The target is a MarR family transcriptional regulator from Acidimicrobiia.

Target sequence: MAEVDLTLAQYRVLVFVDGVDRPATEVARLLGVSPSTLTSVVDGLCGRDLVQRLSDPADGRRVVLSITDDGRARVARADAAVADRLSGLLARLGPERASAALDGLDLLNEAMDDYLREHFGGRR

Starting antibody Fv, numbered sequentially along each chain: VH: QVQLVQSGSELKKPGASVKVSCKASGYTFTGYPIHWVRQAPGQGLEWMGWINPKTGEPTYADDFKGRFVFSLDTSVSTAYLQISSLKAEDTAVYYCARGLRKKRPFDYWGQGTLVTVSS VL: DIVMTQSPLSLPVTPGEPASISCKSSQSIRQPFFGFSYLAWYLQKPGQSPQLLIYWAFLRYSGVPDRFSGSGSGTDFTLKISRVEAEDVGVYYCKQSLDRPAFGQGTKLEIK

All structures and binding outcomes here are computed predictions, not measurements.

What happens with light G35T, which adds a side chain where glycine only grazes target Val15? Predicted affinity is essentially unchanged, so the starting design remains the reference, the best design so far. The threonine reaches target Tyr11 and Val82, but heavy Arg101 loses a salt bridge, and the gains and losses may cancel.

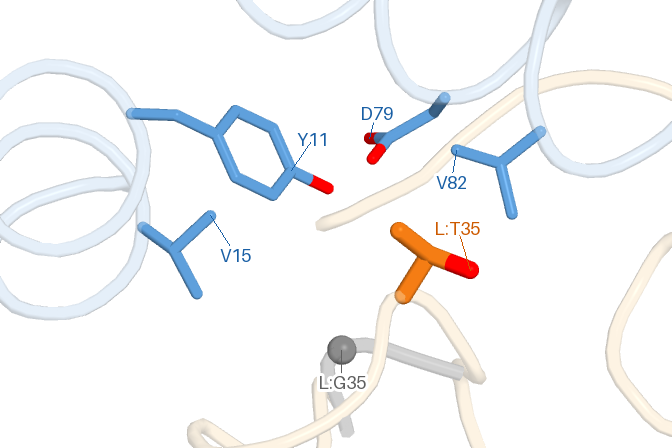
Light G35T with target Tyr11, Val15 and Val82, showing the old residue in gray, the new in orange and the target in blue. These views use one predicted model apiece and draw its polar contacts as dashes; some don't hold up in repeat predictions, and the text doesn't count them.

Light Phe36 rests against target Leu86, so what does F36R do? This substitution is expected to reduce affinity and is dropped. The arginine merely brushes target Leu105 and Asn109, suggesting that a charged side chain cannot replace the ring's hydrophobic packing.

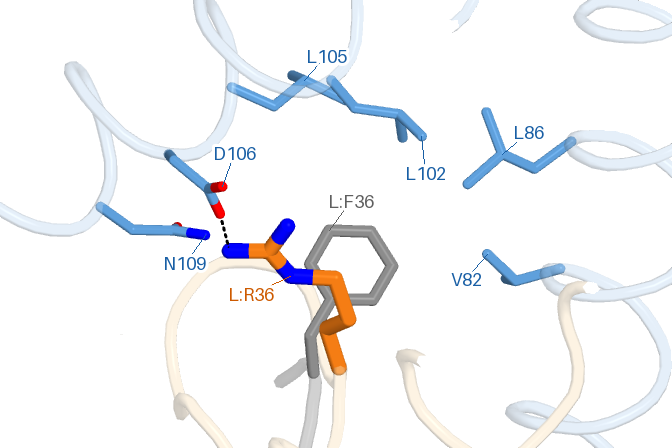
Light F36R with target Leu86, Leu105 and Asn109.

How does light L59Q fare, given that the leucine lies against target Leu102? It is predicted to be harmful, and the leucine stays. The variant cannot be placed reliably, so its contacts are unknown, though a polar amide plausibly suits this greasy surface less well.

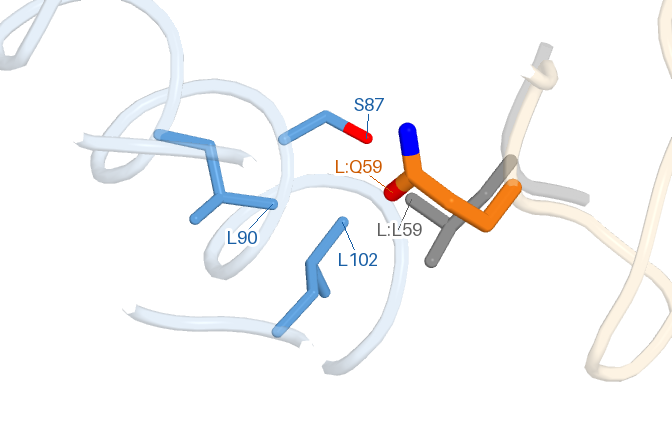
Light L59Q with target Ser87, Leu90 and Leu102.

What about light F58L together with light R100L, where the phenylalanine touches target Ala83 and Leu86 and the arginine has no lasting target contact? The modelled interaction gets stronger, and both substitutions enter the reference. Light Leu58 sits against target Asp79 and Ala83, while light Phe36 picks up target Ala83 and light Leu59 reaches target Leu86. The smaller side chain may let its neighbours settle against the helix, but this round does not separate the two substitutions.

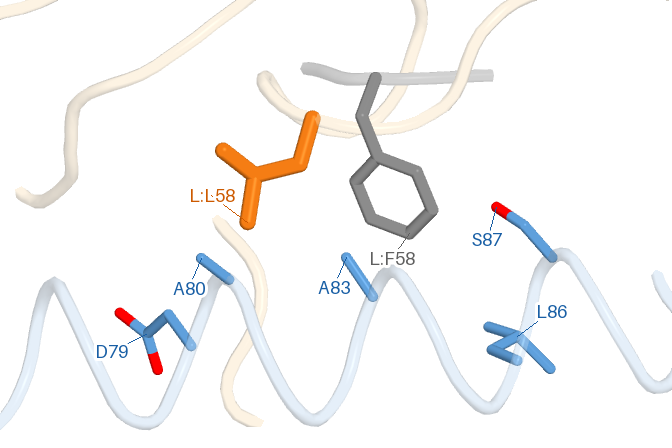
Light F58L with target Asp79, Ala83 and Leu86.

Light Phe33 now nestles among target Phe16, Leu30, Met112, Tyr115 and Leu116, and light Phe36 covers target Ala83 and Leu86, so what follows from F33D with F36I? Predicted affinity decreases sharply, and the pair is discarded. No dependable structure emerges. Burying a carboxylate among hydrophobic residues is a likely cost, although the isoleucine may contribute too.

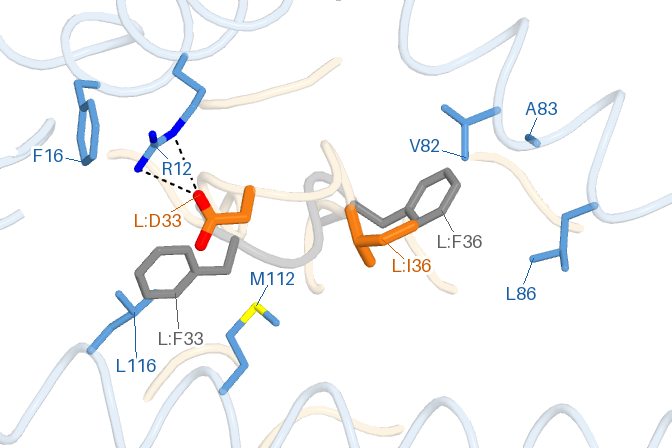
Light F33D and F36I with target Phe16, Ala83, Leu86, Met112 and Leu116.

Light Arg30 touches target Val15 and forms salt bridges with target Asp18 and Asp79, while light Tyr55 leans on target Leu102. What comes of combining R30I and Y55H? The variant is a far poorer predicted binder, and the reference stands. Its position on the target is uncertain. Isoleucine cannot pair with the aspartates, which may explain much of the decline, but the histidine could share the blame.

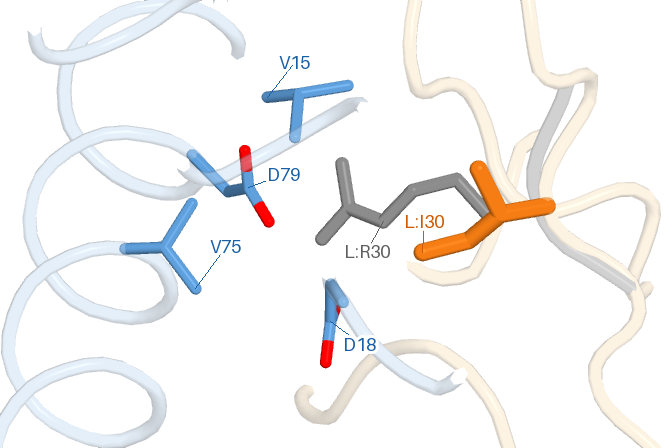
Light R30I, laid onto the earlier design's pose, with target Val15, Asp18 and Asp79.

How does the design respond to heavy K102P, light Q31M and light P101S, when only the glutamine has a steady contact, a hydrogen bond to target Asp113? The modelled interaction gets weaker, so the trio is not adopted in this round. The methionine lies against target Asn109, and light Pro32 and Phe33 both lose target Phe16. That disturbed packing and the missing hydrogen bond may outweigh a new salt bridge between heavy Arg101 and target Asp103.

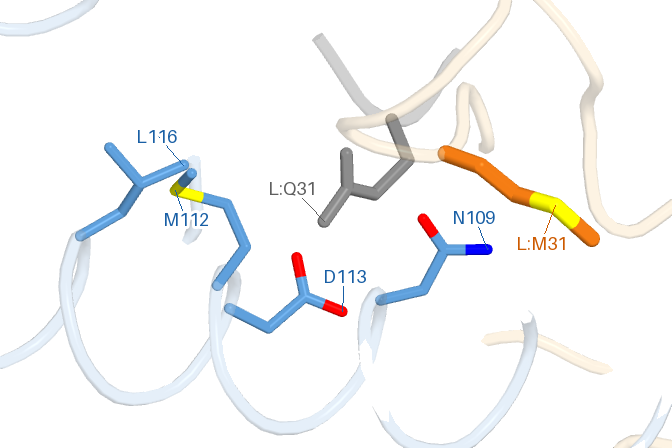
Light Q31M with target Asn109, Met112 and Asp113.

What if light F33V shrinks the residue in the hydrophobic pocket, light F36Y adds a hydroxyl to the ring on target Ala83 and Leu86, and light L58F replaces the leucine on target Asp79 and Ala83? Together they are expected to reduce affinity, and none is kept. The valine retains only target Met112, the tyrosine turns to hydrogen-bond with target Asn109, and the restored phenylalanine resumes its original contacts. An underfilled pocket is one plausible cause among several.

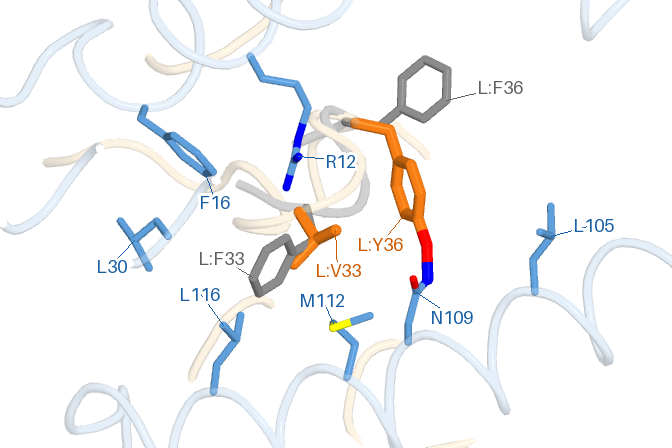
Light F33V and F36Y with target Phe16, Leu30, Asn109 and Met112.

Light Pro32 contacts target Phe16 and Leu116, so what is the effect of P32L? Predicted affinity increases greatly, making this variant the reference. The leucine keeps target Phe16, and its backbone hydrogen-bonds to target Arg12. Nearby, light Ser28 gains a hydrogen bond to the backbone of target Asp18, and the light Arg30 backbone gains one to target Arg124. Removing proline's constraint probably lets this loop, CDR-L1, take a better-fitting shape.

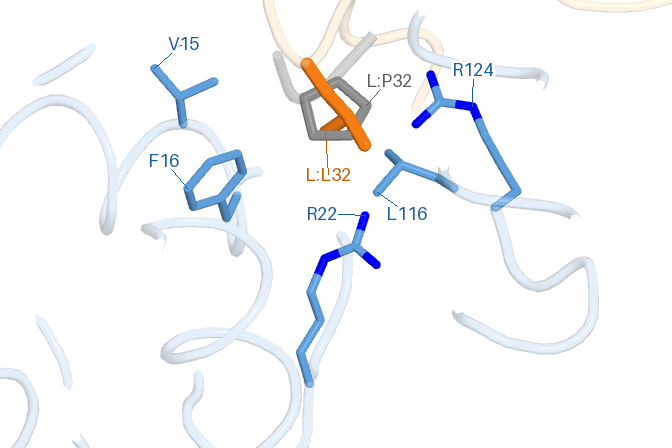
Light P32L with target Val15, Phe16, Leu116 and Arg124.

What does one hydroxyl do in light F34Y, where the phenylalanine touches target Leu105 and its backbone hydrogen-bonds to target Asn109? It is predicted to be very harmful, and phenylalanine is retained. The tyrosine contacts target Leu105 and Leu108, but the backbone hydrogen bond is gone. The hydroxyl may sit awkwardly among these leucines and shift the loop.

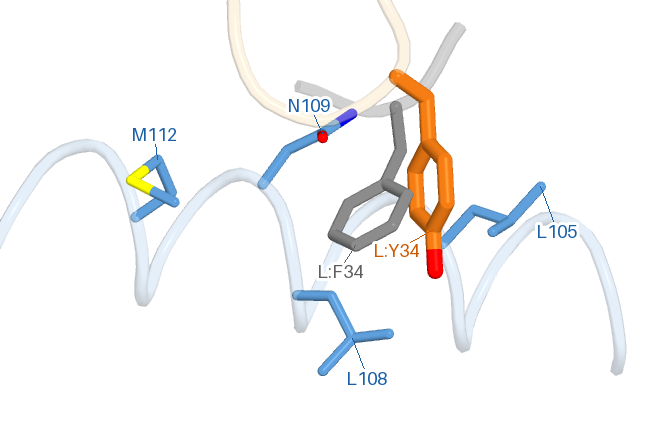
Light F34Y with target Leu105, Leu108 and Asn109.

Light Ile29 has only a glancing contact with target Arg124, so how does I29T turn out? The modelled interaction gets much weaker, and the isoleucine stays. The threonine makes no persistent contact, and light Phe36 loses target Asp79. These small changes hardly explain the result; perhaps the isoleucine supports the loop from within.

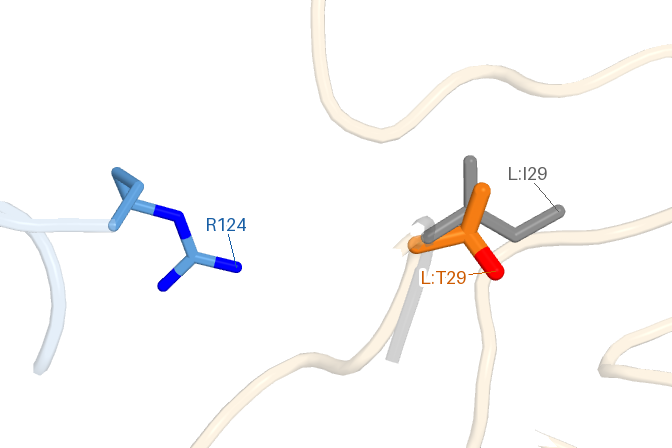
Light I29T with target Arg124.

What happens when light Q31M is paired with light Y61F, now that the glutamine hydrogen-bonds to target Asn109 and the tyrosine has no regular target partner? This is a poorer predicted binder, so the reference is unchanged. The methionine rests on target Asn109, while light Ser28 and the light Phe34 backbone lose their hydrogen bonds to the target. A loosened polar network may be responsible, though neither substitution is tested alone.

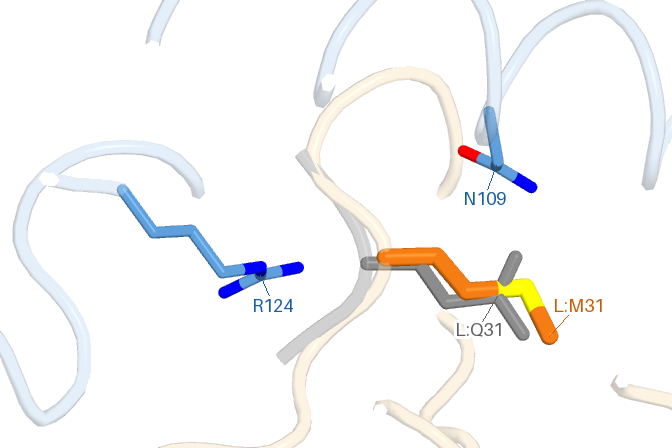
Light Q31M with target Asn109 and Arg124.

And how do heavy K102P, light Q31M and light P101S fare with light Leu32 in place? Beforehand, the lysine skims target Glu110, the glutamine bonds to target Asn109, and the proline has no stable contact. This time the trio is expected to enhance affinity, and it joins the reference.

The methionine again meets target Asn109, and the other two new residues make no steady contact. Heavy Arg101 gains a salt bridge to target Asp103, and heavy Lys103 settles against target Glu110, though near the like charge of target Arg117. The packing losses seen earlier in CDR-L1 do not recur, which suggests that the trio's value depends on the shape of that loop.

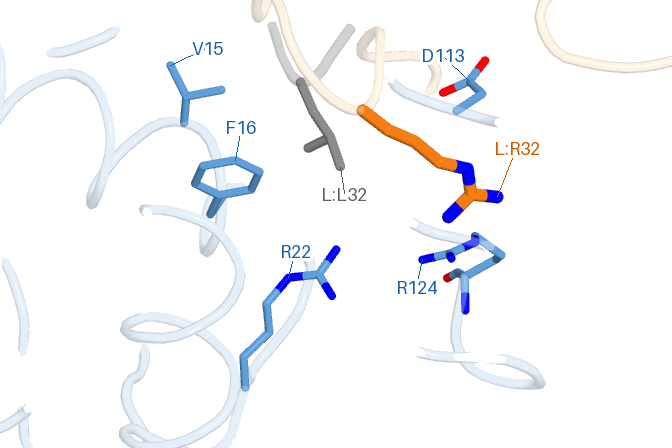
Light L32R with target Phe16, Arg22 and Arg124.



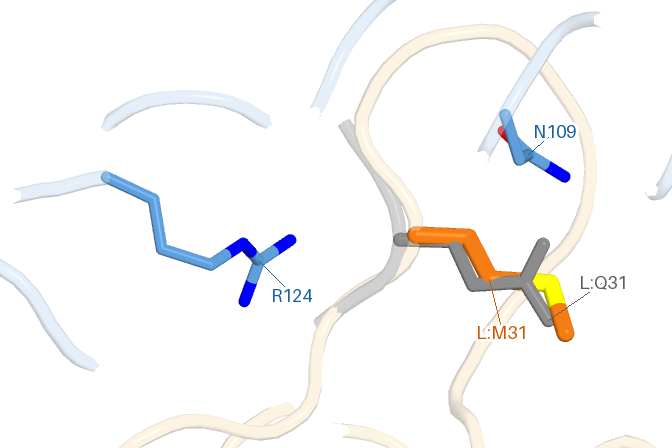
Light Q31M with target Asn109 and Arg124.

One round comes just before that trio, while the P32L variant is still the reference: what does light L32R do, replacing the leucine that touches target Phe16 and bonds through its backbone to target Arg12? Predicted affinity decreases steeply, and the leucine is kept. The arginine hydrogen-bonds to the backbone of target Arg124 but lies close to target Arg22, and light Ser28 and Arg30 lose their recently gained hydrogen bonds. Charge repulsion and lost packing are the likely causes.

With the trio in the reference, what does the conservative light I29V do to a residue that still only grazes target Arg124? It gives a far poorer predicted binder and is set aside. The valine has no steady contact, light Leu32 loses target Arg124, and the light Phe34 backbone loses its bond to target Asn109. Since valine and threonine both fare badly, the isoleucine's bulk may be what holds the loop in shape.

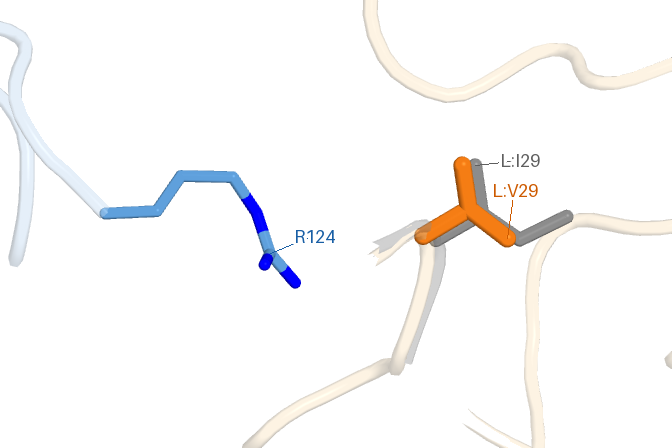
Light I29V with target Arg124.

The best design overall carries heavy K102P and light Q31M, P32L, F58L, R100L and P101S. It is a far better predicted binder than the start, and its interface is modelled with confidence.

Final sequence: VH: QVQLVQSGSELKKPGASVKVSCKASGYTFTGYPIHWVRQAPGQGLEWMGWINPKTGEPTYADDFKGRFVFSLDTSVSTAYLQISSLKAEDTAVYYCARGLRPKRPFDYWGQGTLVTVSS VL: DIVMTQSPLSLPVTPGEPASISCKSSQSIRMLFFGFSYLAWYLQKPGQSPQLLIYWALLRYSGVPDRFSGSGSGTDFTLKISRVEAEDVGVYYCKQSLDLSAFGQGTKLEIK

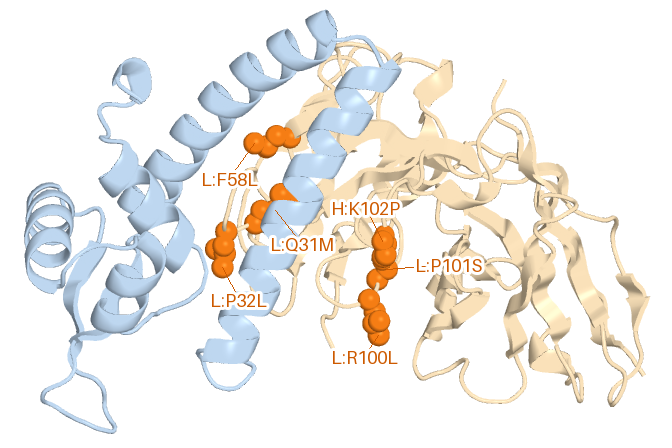
The final complex, with the target pale blue, the binder pale orange and the side chains that differ from the start as orange spheres.

The predictions favor a binder that lays hydrophobic CDR-L1 side chains across the target's helices: light Leu32 on target Val15, Phe16 and Leu116, light Phe33 on target Leu108 and Met112, and light Phe34 and Phe36 around target Leu86. Alongside them, light Tyr55 and Trp56 cover target Leu102, and leucines at light 58 and 59 meet target Ala83.

Around this core, they favor positive side chains facing acidic ones: light Arg30 with target Asp18 and Asp79, heavy Arg101 with target Asp103, and heavy Lys103 with target Asp113. Loop shape also appears to matter, with isoleucine preferred at light 29 and backbone hydrogen bonds reaching target Arg12 and Asn109. The changes to avoid are charged or polar groups in the hydrophobic positions, proline or arginine at light 32, and smaller residues at light 29. Methionine at light 31 is favored only in combination, so it needs judging together with the rest of the design.